Editing a minibinder against a DUF86 domain-containing protein

The surface we are looking at is a mostly helical face of a DUF86 domain-containing protein from Pseudomonadota, where hydrophobic side chains lie among charged ones. A 65-residue minibinder covers it with two helices and two strands. Every structure and every change in binding here is computed, not measured.

The target sequence: MNKKQLRVPDRIQHMLEAVDNINLDIGNLTEEQFLADGKTQRAVIESIIVIGEAANRIMGLDPTIEQNHQEIWQQLRDAYEMRIVLTHEYFRVDPTIVWTTVKNHIPQLAHLLSRFCSDNYQSGCQ

The starting binder: QKVVVSRETYDRLRETFEELRRAYDESLLAEAEPGSPEYLFYASELENAAEHADNFISRFFEVEQ

Each variant is made from the running best and compared with it. Edited residues always belong to the binder.

1. We begin in the second helix with F41→L. The phenylalanine rests against target M59, G60 and W73. Per the model, binding moves sharply downward relative to the starting design, which we keep. No reliable pose emerges, so we have no new contacts to read, and cannot say why this design takes the smaller side chain so badly.

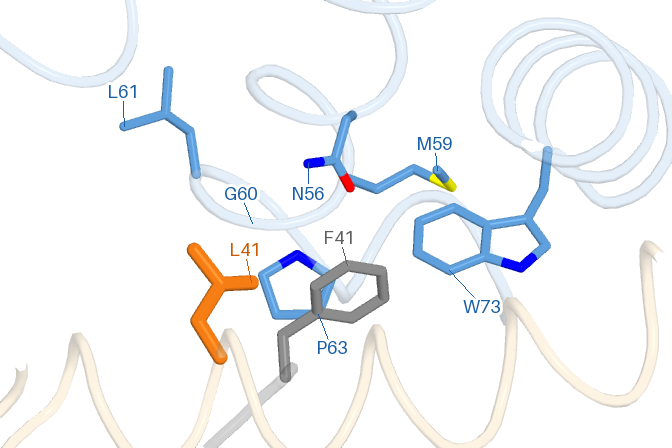
F41→L, overlaid on the earlier pose near target M59, G60 and W73, with the old side chain gray, the new one orange and target residues blue. In every panel, a dashed line is a polar contact in that particular model; some don't hold up in repeat predictions, and the text doesn't count them.

2. Next comes T9→R + F17→V + Y24→E + A53→V. T9 and A53 have no steady partners, F17 lies against target E81, I84 and V85, and Y24 touches I84 and hydrogen-bonds to T87. Predicted binding comes out stronger, and this becomes the running best. R9 forms a salt bridge with target D94, and E24 another with target R83. V17 keeps I84, while V53 only grazes E81. The charge pairs plausibly help, but the four edits share the credit.

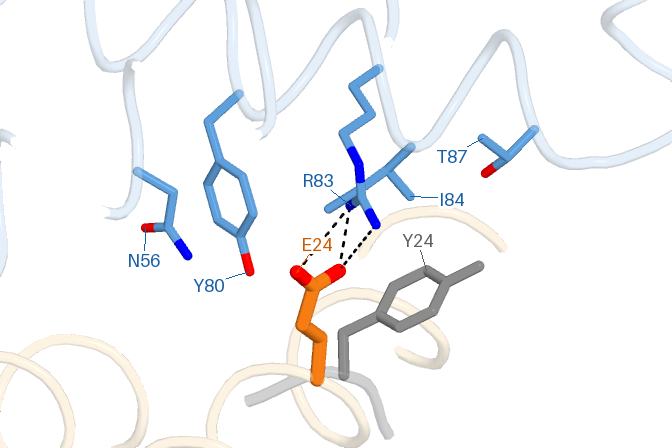
Y24→E, with target Y80, R83, I84 and T87.

3. Now F41→Q + R59→S. F41 covers target M59, G60, P63 and W73, while binder R59 touches target Q74 and forms a salt bridge with D78. The model says the pair weakens the interface, so we leave it behind. Q41 retains only W73, and S59 just brushes D78 and H105. Lost nonpolar cover, the broken salt bridge or both could be responsible.

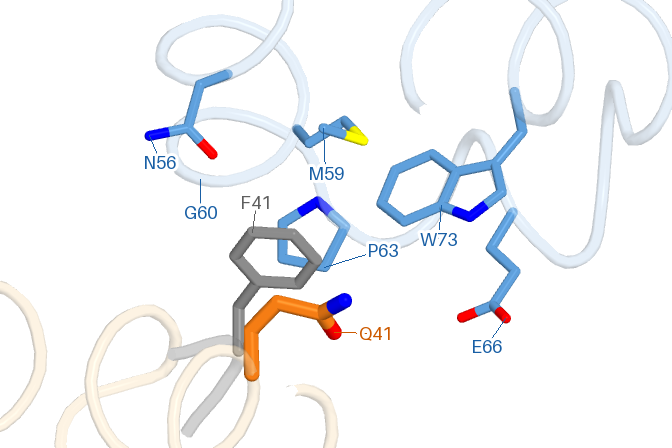
F41→Q, with target M59, G60, P63 and W73.

4. Consider R21→T + E24→R + E38→R + F61→Y. R21 pairs with target E81 and touches Y80 and I84, E24 pairs with target R83, E38 lies on G60, and F61 on I97. Modelled binding moves far downward, and the running best stands. The variant has no dependable pose. Removing two salt-bridge partners and putting a positive charge beside R83 is a reasonable suspicion, though no edit is isolated.

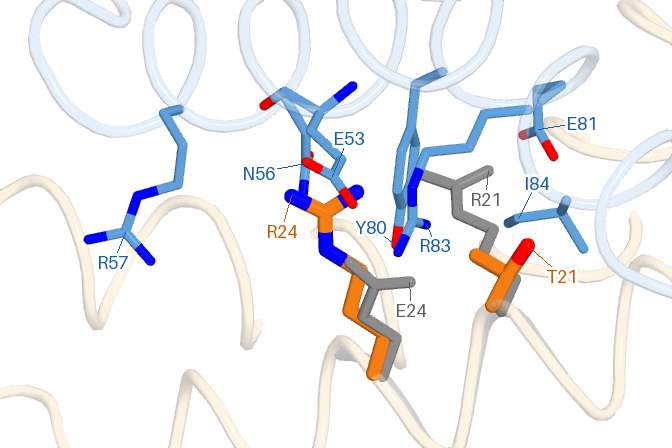
R21→T + E24→R, overlaid on the earlier pose near target Y80, E81, R83 and I84.

5. Take F60→L, at the far end of the second helix, where the ring spans target D78, M82 and H105. With leucine, predicted binding comes out weaker, and F60 stays. L60 reaches only H105, and binder V17 also loses target I84. Leucine is still hydrophobic, so the likely shortfall is the reach and flat face of the ring.

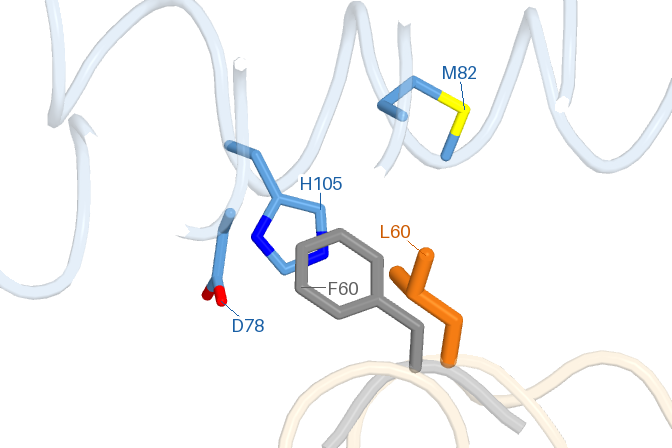
F60→L, with target D78, M82 and H105.

6. Next is L13→K + P37→A. L13 sits against target V85 and F91, and P37 makes only glancing contact with target P63. The model says these edits weaken the interface, and neither is kept. A37 settles against P63 and K13 gains a salt bridge with target E89, but the leucine's hydrophobic contacts go, as does the bridge from binder R9 to target D94. The new charge pair apparently cannot cover those losses.

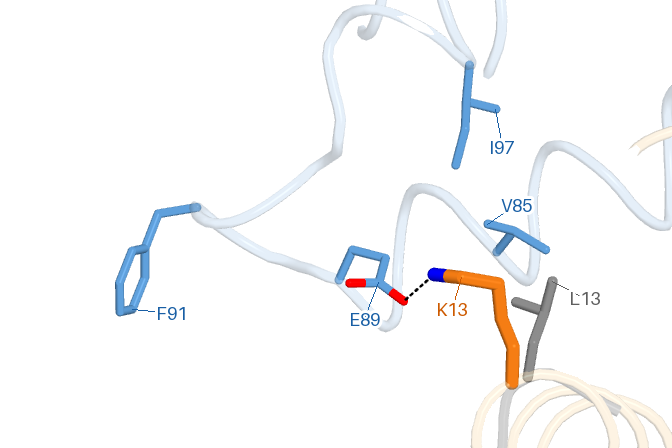
L13→K, with target V85, E89 and F91.

7. Now F41→T + F56→V, both in the second helix. F41 covers the target patch around M59 and W73, and F56 lies across target D78, E81, M82 and V85. Per the model, binding moves steeply downward, so the running best is unchanged. No convincing pose is found. Shrinking two broad contacts together probably removes too much packing, and both replacements are branched near the backbone, which suits a helix poorly.

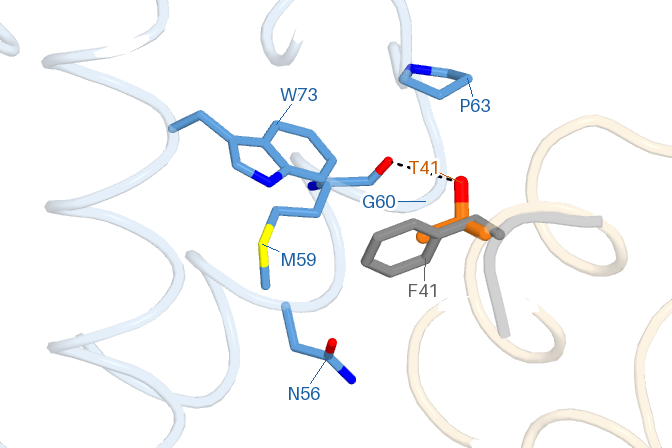
F41→T, with target M59, G60, P63 and W73.

8. Here is P37→N + F41→L. The proline skims target P63, and the phenylalanine touches M59, G60, P63 and W73. Predicted binding comes out stronger, and we carry both edits forward. N37 rests on P63, L41 holds M59 and W73, and binder Y42 and R59 gain hydrogen bonds to target N56 and Q74. Recall that this same leucine fared badly in variant 1. Its effect seems to depend on context, whether the neighbouring asparagine or the edits from variant 2.

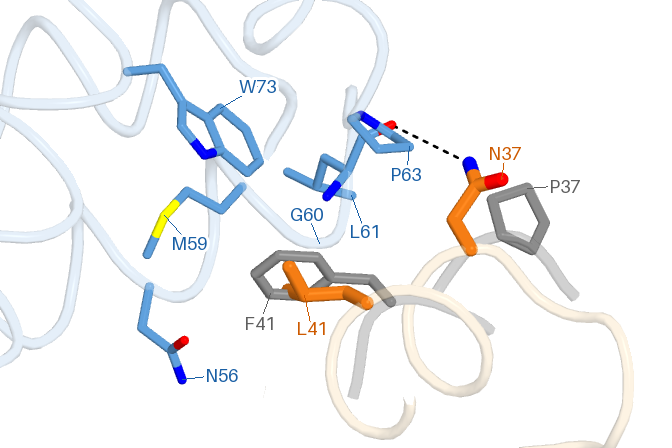
P37→N + F41→L, with target M59, G60, P63 and W73.

9. We move to the first helix for E19→R, where the glutamate has no lasting contact with the target. The model says this charge reversal leaves the interface intact, with binding about level, and we keep E19. The arginine merely grazes target H88. The position probably lies too far toward the edge for its charge to matter.

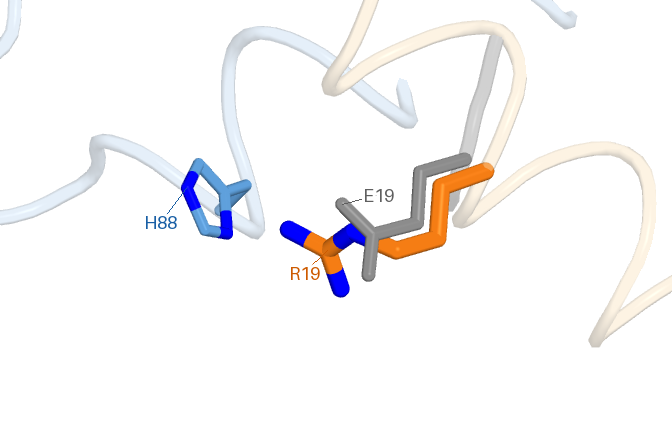
E19→R, with target H88.

10. Next, F56→M replaces the ring that lies across target D78, E81, M82 and V85. Modelled binding moves downward, and the phenylalanine stays. Methionine keeps the first three contacts but misses V85. A slim, flexible chain likely fills this site less fully than the rigid ring does.

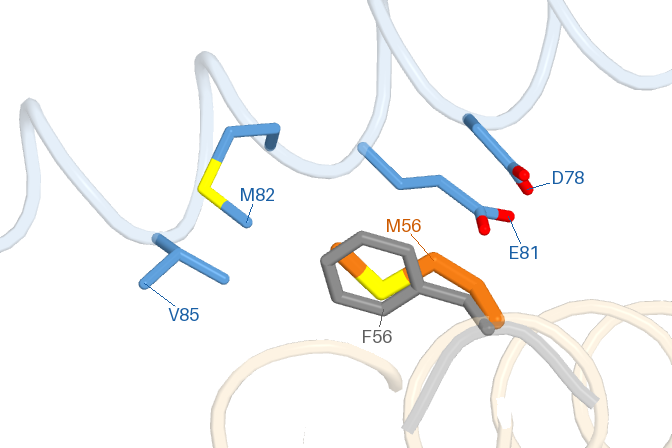
F56→M, with target D78, E81, M82 and V85.

11. Now V53→D, at a second-helix position that only brushes target E81. With aspartate, predicted binding comes out weaker, so we keep valine. D53 finds no steady partner, and the hydrogen bond from binder H52 to target R77 disappears. An acid near E81 may be unwelcome, or it may disturb the binder's own helix; the contacts do not settle which.

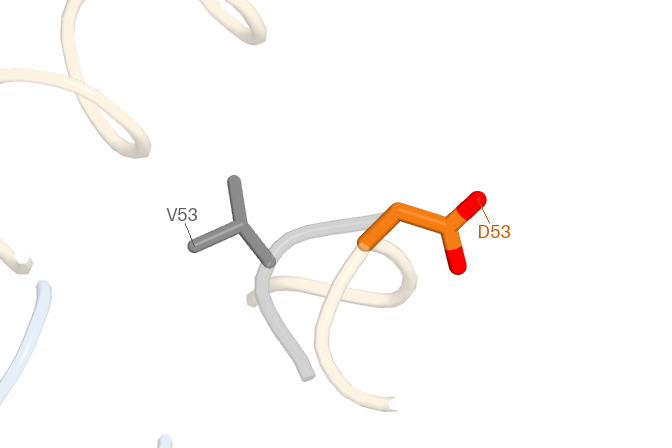
V53→D, with the old binder overlaid on the new pose and no target residue near enough to draw.

12. Consider Y42→F + E45→R. Y42 hydrogen-bonds to target N56, and E45 forms a salt bridge with target R77. The model says the interface holds at about the same strength, and the running best stays. F42 has no steady contact, while R45 takes over the hydrogen bond to N56. That exchange may compensate, or the original bonds may contribute little. Either way, this salt bridge looks dispensable here.

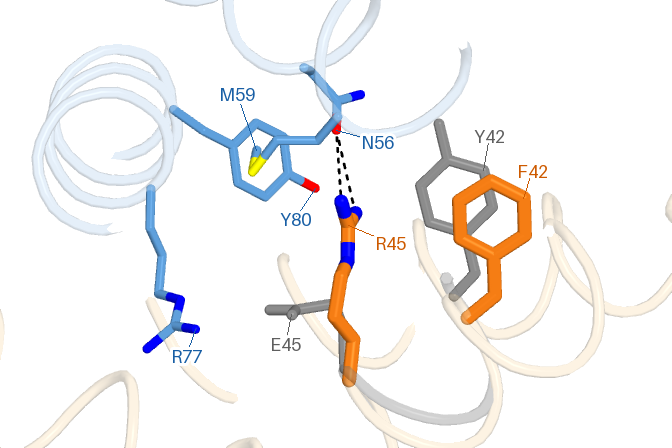
Y42→F + E45→R, with target N56 and R77.

13. With N37→P we put back the original proline, replacing an asparagine that rests on target P63. Per the model, binding moves neither up nor down, and N37 remains. Proline also lies against P63, although binder Y42 loses its hydrogen bond to target N56. So L41 does not appear to need the asparagine. That points to leucine as the useful edit in variant 8, and to the edits of variant 2 as the context it needs.

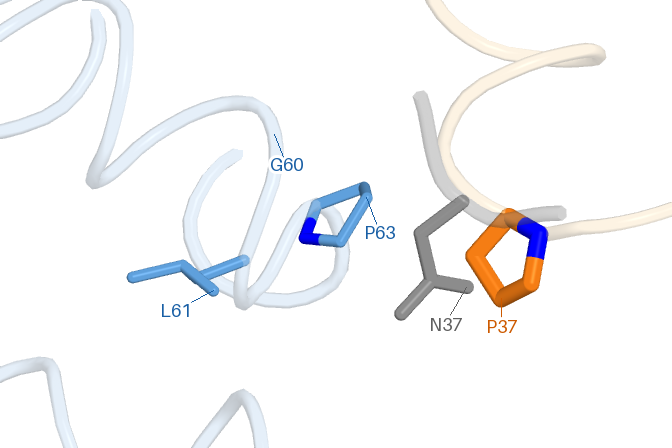
N37→P, with target G60, L61 and P63.

14. Next is R21→K. This first-helix arginine touches target Y80, E81 and I84 and forms a salt bridge with E81, while sitting close to the positive R77. With lysine, predicted binding comes out stronger, giving a new running best. K21 keeps the salt bridge and the packing on E81 and I84. Its smaller charged tip may reach E81 with less repulsion from R77, though the easing looks partial at most.

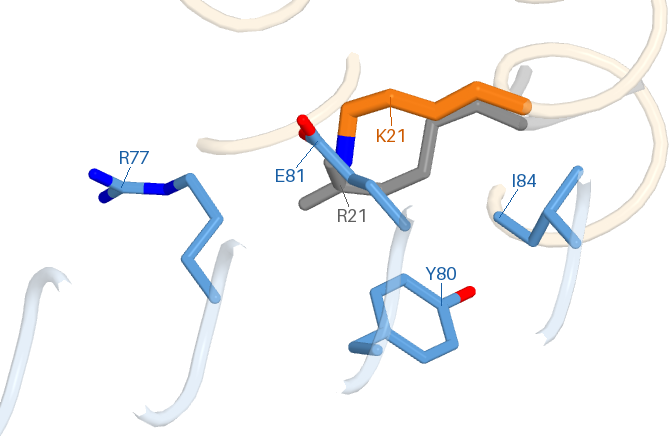
R21→K, with target R77, Y80, E81 and I84.

15. Staying in that helix, we have L20→G + D25→Y. L20 lies against target I84 and H88, and D25 hydrogen-bonds to target Y80. The model says the pair strengthens the interface, and both are carried forward. G20 hardly meets I84, but Y25 packs against Y80 and N56 and hydrogen-bonds to N56, which binder Y42 releases. Binder T16 now touches target H88. The tyrosine's added surface is an attractive explanation, but the glycine may also let the helix settle differently, and we cannot separate them.

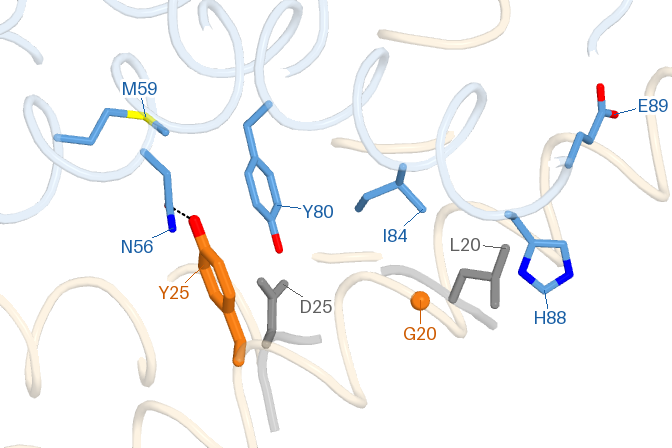
L20→G + D25→Y, with target N56, Y80, I84 and H88.

16. Now F56→W, enlarging the ring that covers target D78, E81, M82 and V85. Modelled binding moves downward, and we keep phenylalanine. Tryptophan touches the same four residues, but on the first helix T16 shifts from target H88 to E89, and E24 stops packing on target Y80. The extra bulk may nudge the binder out of place. Together with the methionine result, this suggests a site particular about shape.

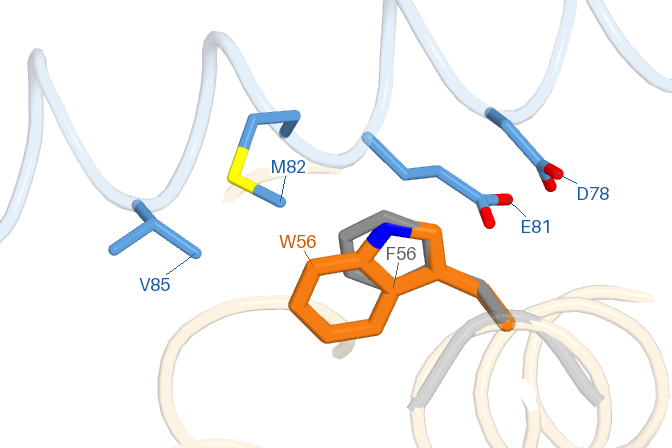
F56→W, with target D78, E81, M82 and V85.

17. Here is V3→N + V17→S. V3, on the first strand, touches target I97 and T100, and V17 touches target E81 and I84. Predicted binding comes out weaker, and the running best stands. N3 keeps both neighbours and adds a hydrogen bond to T100, while S17 only skims I84 and V85. Polar groups probably suit these isoleucine surfaces less well than valine, though either edit could carry the loss.

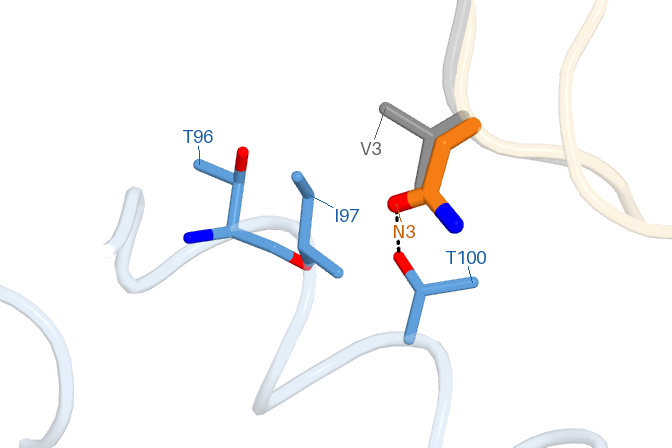
V3→N, with target T96, I97 and T100.

The best design overall is variant 15, which carries T9→R + F17→V + L20→G + R21→K + Y24→E + D25→Y + P37→N + F41→L + A53→V. It is predicted to bind far better than the start, and the model is confident of its interface.

The final binder: QKVVVSRERYDRLRETVEEGKRAEYESLLAEAEPGSNEYLLYASELENAAEHVDNFISRFFEVEQ

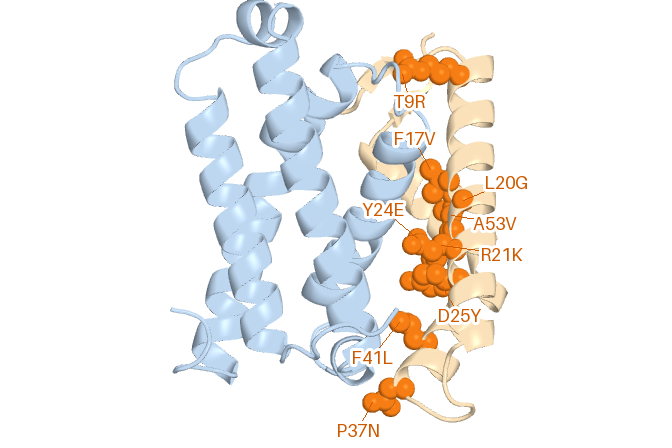
The whole final complex, with the target pale blue, the binder pale orange and the side chains that differ from the start as orange spheres.

So what does this target want? The clearest preference in the predictions is for phenylalanine at binder positions 56 and 60, over the target surface around D78 and M82. They also favor hydrophobic cover for target M59 and W73, where leucine at 41 serves once the edits of variant 2 are present. Valines at 3 and 17 and phenylalanine at 61 cover target I97 and I84.

Around that packing, the predictions favor lysine at binder position 21, facing target E81. The best design also pairs R9 with target D94, E24 with target R83 and R59 with target D78, and lays Y25 against target N56 and Y80, although these were only tested in combination. Binder positions 19 and 37 look tolerant, as do 42 and 45 when changed together.

The predictions argue against methionine or tryptophan at 56, leucine at 60 and aspartate at 53. Less directly, they discourage polar replacements at 3, 13, 17 and 41, where even a new hydrogen bond or salt bridge does not rescue a variant that gives up hydrophobic side chains.